User: What chemical problem does this site on the molecular chaperone DnaJ pose for a nanobody?

Target: MGKYEEITKARKVLGLKEVATLQDIKNRYRELLKEWHPDLSNDNKEIRREKTVEIISAYRALMDYCEQYRFSFSKEEVEKYISPEEMWAKRFGRDPIWGNYSDDEQDEGI

Starting nanobody: QVQLVESGGGLVQPGRSLRLSCAASGYFVGYLDMAWYRQAPGKQRELVASISYRGSINYADSVKGRFTISRDNGKNTVYLQMNSLKPEDTAVYYCNVRIIDYWGQGTQVTVSS

Predicted structure:
Amino acid sequence: MGKYEEITKARKVLGLKEVATLQDIKNRYRELLKEWHPDLSNDNKEIRREKTVEIISAYRALMDYCEQYRFSFSKEEVEKYISPEEMWAKRFGRDPIWGNYSDDEQDEGI
Amino acid sequence: QVQLVESGGGLVQPGRSLRLSCAASGYFVGYLDMAWYRQAPGKQRELVASISYRGSINYADSVKGRFTISRDNGKNTVYLQMNSLKPEDTAVYYCNVRIIDYWGQGTQVTVSS
């Protein structure tokens, strides 16, 4: 079995996009366990057991992948994760209410 | 469908050894927390040994130093090596997936002279 196929299956079980944070992975895992764990409902207990095993296996496959992943700490990579607030400050640098406000390109979103 | 099949039980004399096997199908044991339990006639089922998916192992005090739990991910099987068996080890031994509380059918171990 290919590693890509294993990771892709796990990602889809958790309903994650092709990029996700560790927090996204943990949040999806917690949400799915709350929904499916067999101790939380007597209905379809065998189906719930099978689904729970699938969710746990998917989560642990992704966490093992992440644990061995080599993260880049380069400036270029780190700066991809600047918050919208930081991005706004870097781009415009001035108080947009009281400063000169060039309307060449207006950024609607945070 | 998840299935657990225990094997390796039998009748043995005190002081002898047995190796129990728990073969799993329907999932990969390497991502699961697994355990062995036992139930003697007329008694409550009790934990014997557990192994987490990362390899953390725990034993009941009554079997420490005599029993060893292990996992072979290539064979998708969990083992219980039982050495220095005593008559009080006589029980049906069950393999268990801990988080979903799922059990195999059990295998009988009888330690008698």

Reply: The site is mostly helical, with small hydrophobic patches among charges of both signs, so a binder must cover the patches without burying unpaired charges. In the starting design, binder Y27, L32 and I100 meet target V53, while Y31, D33 and Y53 gather around target R60. Numbering is sequential along each chain, not by an antibody scheme. All structures and effects here come from comparing computed models, not from measurement.

User: The starting design is our reference. What happens in a round changing the binder's Y to F at position 27, Y to V at 31, Y to D at 53 and I to Y at 99?

Reply: Predicted binding is reduced, so the reference stays. The variant cannot be placed reliably, leaving the responsible replacement unknown. The original Y31 lies across target S57, R60 and A61 and hydrogen-bonds to E6, a reach valine lacks.

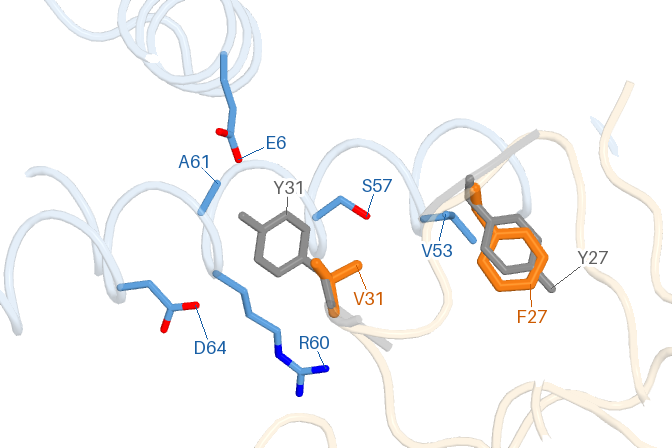
Y to V at 31 and Y to F at 27, overlaid on the earlier pose near target E6, V53 and R60, with old side chains gray, new ones orange and target residues blue. Dashes in these pictures mark polar contacts in a single prediction; only those that persist from model to model count as bonds in the text.

User: And I to E at position 99 alone?

Reply: This is expected to enhance affinity, and it becomes the reference. The CDR3 glutamate keeps isoleucine's backbone hydrogen bond to target H37 and contact with I56, adding a salt bridge to R60. Binder D33 loses its own bridge there, so glutamate may be the better-placed partner.

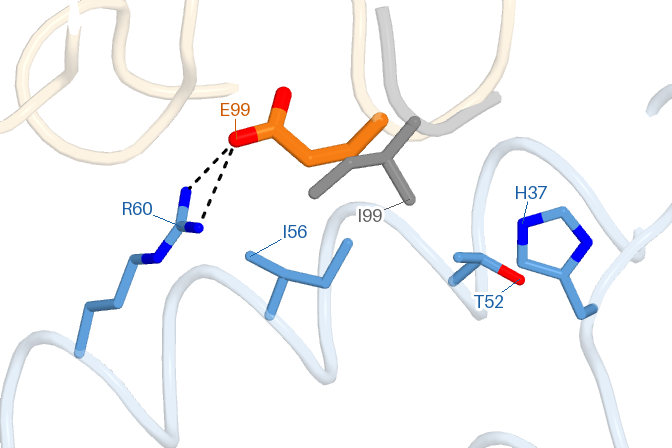
I to E at 99, with target H37, I56 and R60.

User: What about L to Y at position 32, in CDR1?

Reply: Predicted binding is essentially unchanged, and leucine stays. Tyrosine still touches target V53 and I56 and adds hydrogen bonds to S57 and the V53 backbone. These may only repay the cost of shedding water.

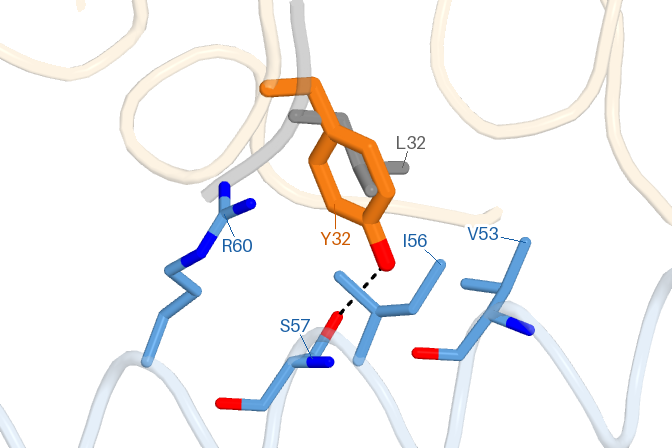
L to Y at 32, with target V53, I56 and S57.

User: How do Y to K at position 31 and Y to D at 53 fare?

Reply: They are predicted to be strongly deleterious and are dropped. No dependable binding arrangement emerges. Both rings lay against target R60, and charged side chains probably substitute poorly for those flat surfaces.

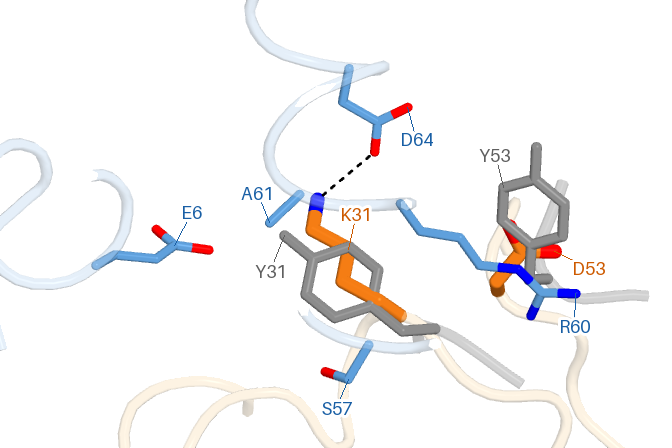
Y to K at 31 and Y to D at 53, with target E6 and R60.

User: Take F to R at position 28 with I to A at 100.

Reply: Predicted binding is improved, giving a new reference. Binder F28 had no consistent partner, whereas arginine forms a salt bridge with target E6 and a backbone hydrogen bond to S57. Alanine gives up target R49 but keeps T52 and V53. Either replacement could be responsible.

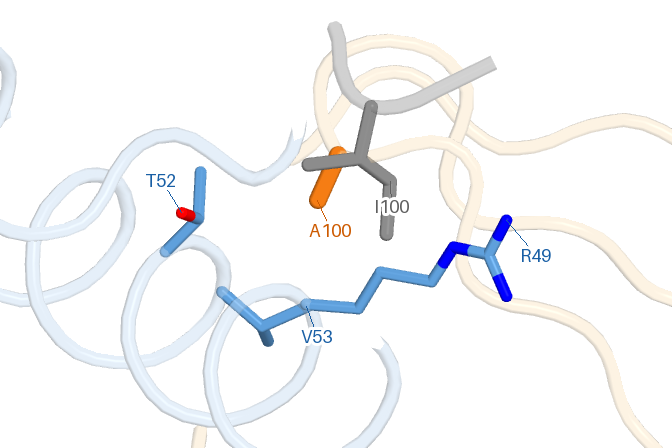
I to A at 100, with target R49, T52 and V53.

User: What about G to K at position 30 with Y to W at 31?

Reply: The pair is expected to reduce affinity and is not kept. Lysine only grazes target E6. Tryptophan keeps tyrosine's contacts and hydrogen-bonds to E6, but backbone bonds from binder G26 to target K9 and binder R28 to target S57 disappear.

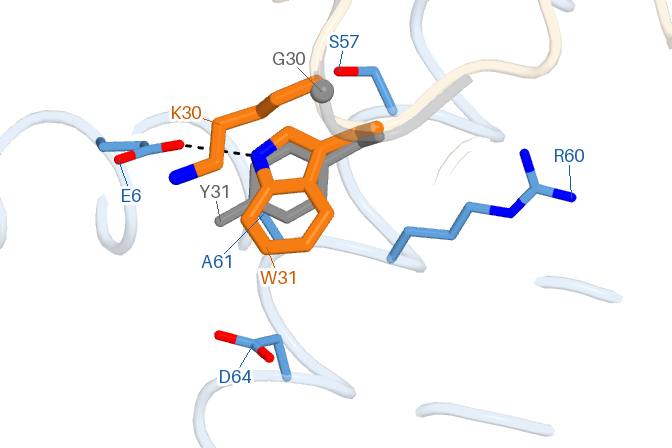
G to K at 30 and Y to W at 31, with target E6 and R60.

User: And Y to D at position 31 with Y to G at 53?

Reply: Predicted binding is sharply reduced, so both tyrosines stay. The model finds no convincing placement. Again both rings beside target R60 are gone, suggesting that at least one is important.

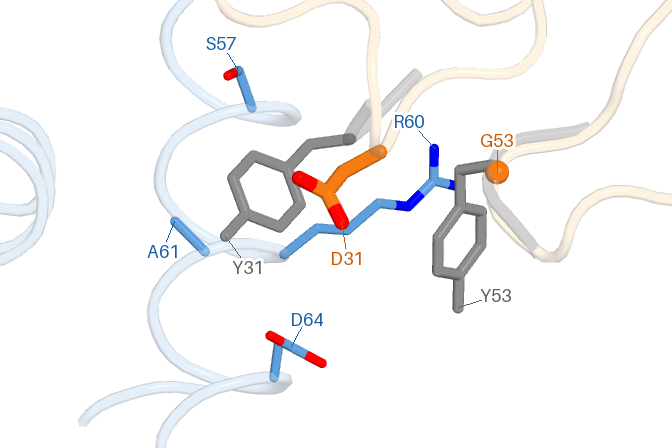
Y to D at 31 and Y to G at 53, overlaid on the earlier pose near target R60 and D64.

User: What does Y to W at position 31 do by itself?

Reply: It is predicted to be deleterious, and the reference holds. The hydrogen bond to target E6 appears again, and binder R28 again loses its backbone bond to target S57. The larger ring may unsettle this version of CDR1.

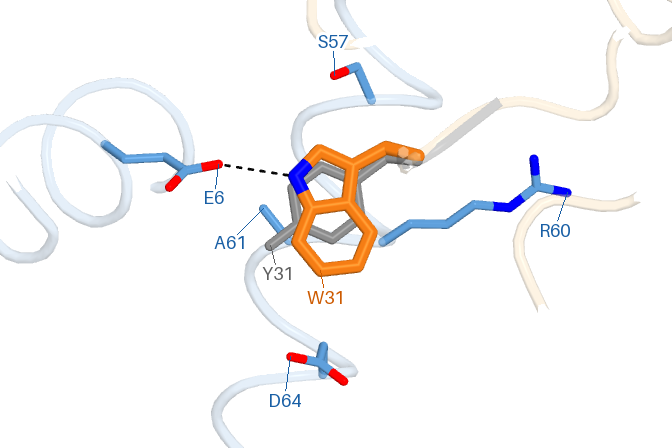
Y to W at 31, with target E6, S57 and R60.

User: How about D to G at position 33 with Y to W at 53?

Reply: Expected affinity falls, so neither is retained. Tryptophan rests on target R60 as tyrosine did, while glycine loses aspartate's marginal contact with it. Binder Y31 also leaves target D64, perhaps reflecting a shifted loop.

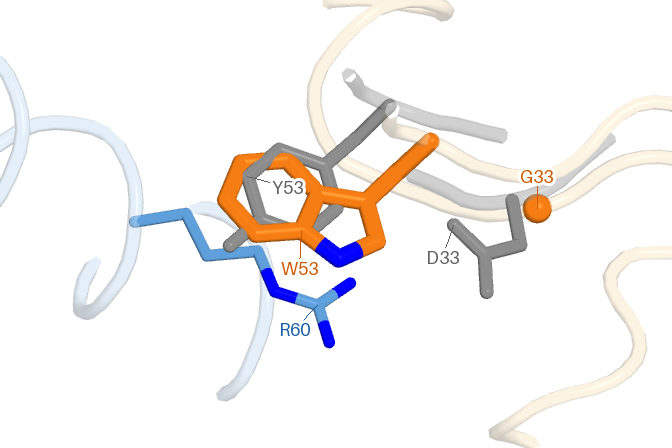
D to G at 33 and Y to W at 53, with target R60.

User: What follows from E to N at position 99?

Reply: Predicted binding is reduced, and glutamate stays. Asparagine makes a backbone hydrogen bond to target H37 but loses the I56 contact and R60 salt bridge, apparently a poor trade in this reference.

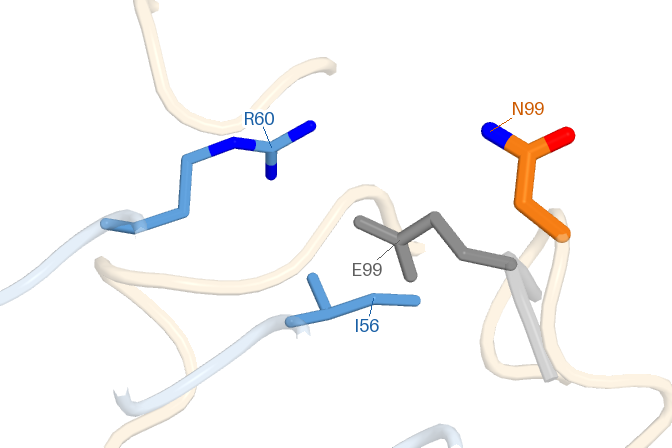
E to N at 99, with target I56 and R60.

User: Consider Y to F at position 27, G to K at 30, Y to W at 31 and Y to V at 102.

Reply: The combination is predicted to be beneficial and becomes the reference. F27 keeps target V53, K30 has no steady partner, and W31 hydrogen-bonds to target E6, which binder R28 releases. V102 touches only target R49, where tyrosine also reached E46, E50 and V53. Binder D33 regains its bridge to target R60. Since the replacements at 30 and 31 were unfavorable before, those at 27 or 102 probably alter the balance.

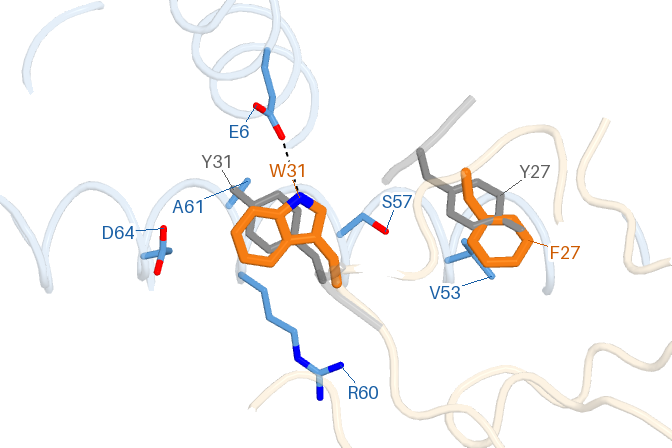
Y to F at 27 and Y to W at 31, with target E6, V53 and R60.

User: What about W to Y at position 31 with L to W at 32?

Reply: These are expected to reduce affinity greatly and are discarded. The complex has no trustworthy geometry. Tyrosine fitted at 31 earlier, so I suspect tryptophan is too bulky where leucine met target I56, though that replacement is not isolated.

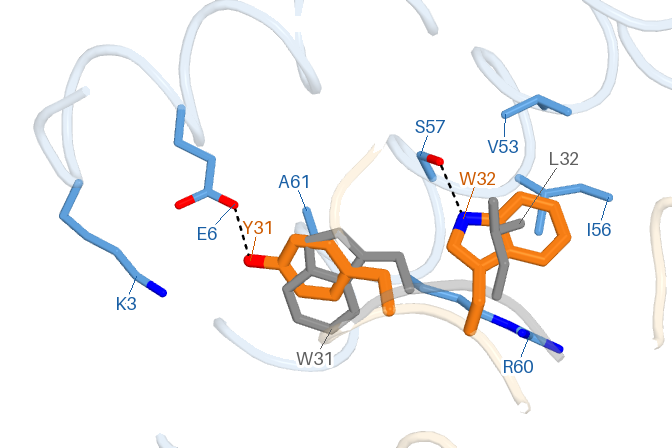
W to Y at 31 and L to W at 32, with target V53, I56 and R60.

User: And F to L at position 27 with V to K at 97?

Reply: Predicted binding is much reduced, leaving the reference in place. Leucine loses the ring's contact with target V53, while lysine presses against that valine, which valine 97 only brushed. Putting a charge beside this hydrophobic patch may be costly.

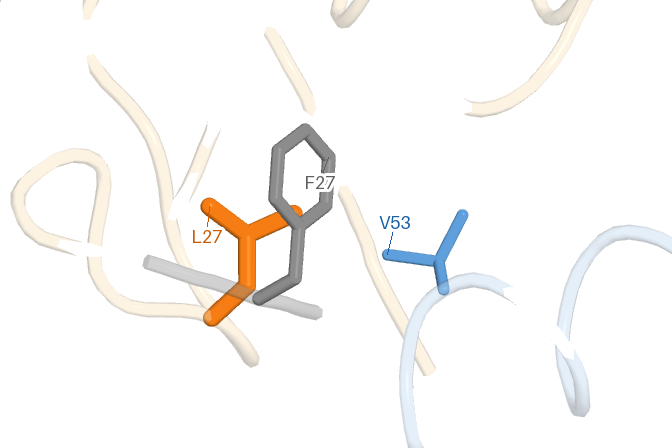
F to L at 27, with target V53.

User: What does A to Y at position 100 do?

Reply: It is predicted to be strongly deleterious, so alanine stays. Tyrosine trades target T52 for P38, R49 and V53, and binder D101 loses its salt bridge and backbone hydrogen bond to target R49. The ring probably displaces its neighbor.

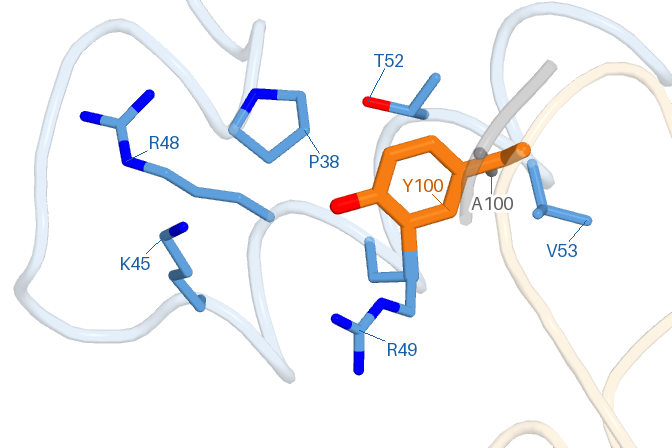
A to Y at 100, with target P38, R49 and T52.

User: How about W to Y at position 31 with A to L at 100?

Reply: Together they are expected to reduce affinity and are not adopted. Tyrosine keeps target E6 but loses D64. Leucine adds target P38 and V53, yet binder V102 and the D101 backbone let go of target R49, again hinting at crowding.

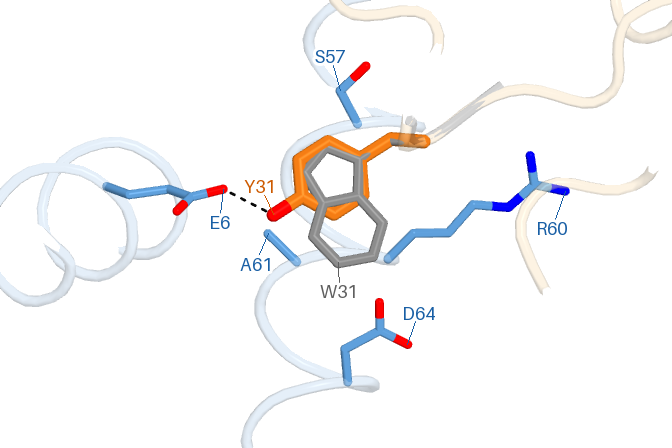
W to Y at 31, with target E6, R60 and D64.

User: And F to I at position 27 alone?

Reply: Predicted binding is reduced, so phenylalanine remains. Isoleucine still touches target V53, but binder L32 leaves target I56 and binder A100 leaves target T52. The ring may seat the surrounding loops better.

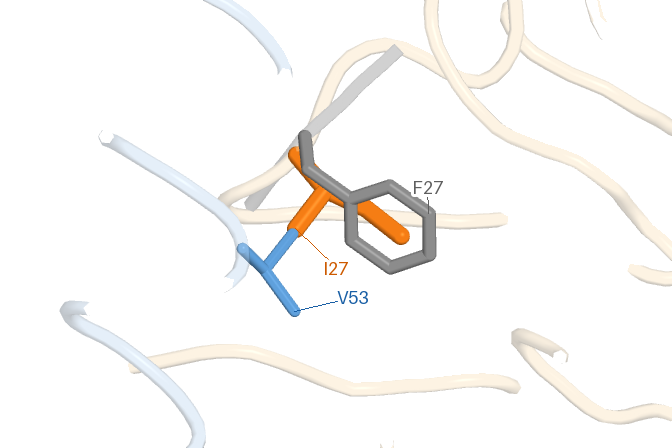
F to I at 27, with target V53.

User: What about I to T at position 57 with E to N at 99?

Reply: This pair is expected to enhance affinity and becomes the reference. Binder position 57, in CDR2, has no stable target contact either way. Asparagine again exchanges target I56 and R60 for a backbone bond to H37, while binder D101 adds packing against target R49. The contacts do not explain the reversal, though binder D33 now pairing with target R60 might make glutamate dispensable.

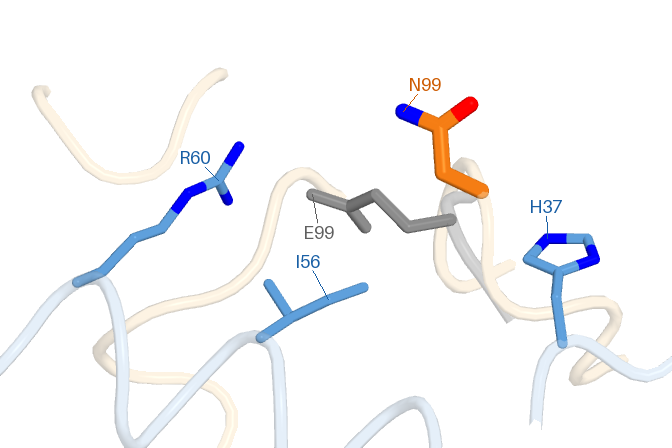
E to N at 99, with target H37, I56 and R60.

User: Take F to Y at position 27, W to Y at 31, A to L at 100 and V to Y at 102.

Reply: Predicted binding is greatly reduced, and the reference stands. Y27 and Y102 keep target V53 and R49 respectively, but Y31 loses D64. Leucine reaches target H37, while binder N99 loses its bond there and D101 its packing against target R49. Crowding at 100 is plausible but not isolated.

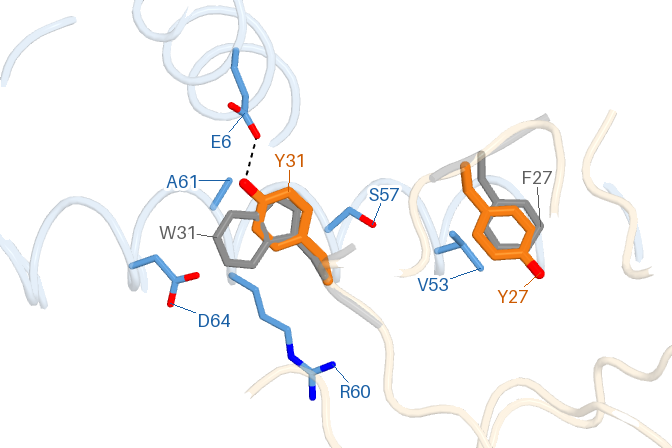
W to Y at 31 and F to Y at 27, with target E6, V53 and D64.

User: Which design is best overall, and what does this target want?

Reply: The best is the reference that gained T57 and N99, with a confidently modelled interface and far better predicted binding than the start.

Final nanobody: QVQLVESGGGLVQPGRSLRLSCAASGFRVKWLDMAWYRQAPGKQRELVASISYRGSTNYADSVKGRFTISRDNGKNTVYLQMNSLKPEDTAVYYCNVRNADVWGQGTQVTVSS

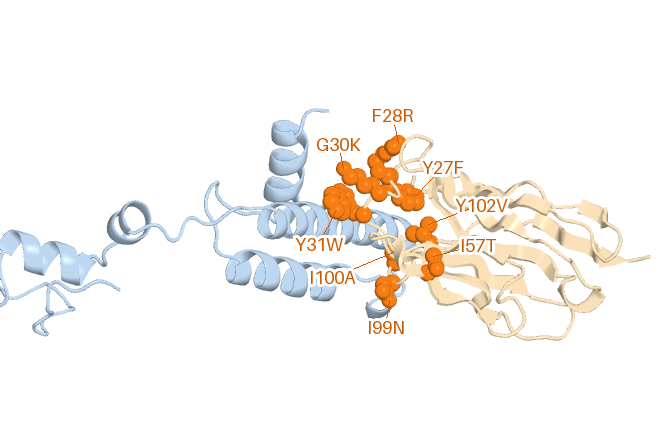
The final complex, with target pale blue, binder pale orange and side chains differing from the start as orange spheres.

The predictions favor an aromatic residue at binder position 31 across target S57, R60, A61 and D64, with tryptophan's value depending on accompanying replacements. Binder F27 and L32 cover target V53 and I56, and Y53 supplies another ring beside target R60. Complementary charges surround them: binder K30 with target E6, D33 with R60, R54 with E67 and D101 with R49. Position 99 suits glutamate or asparagine depending on context, while 100 favors a small residue against target T52.

The predictions disfavor bulk at 100, aliphatic residues at 27 and removing the rings at 31 and 53 together. Tryptophan at 32 and lysine at 97 also look risky, although neither appears alone.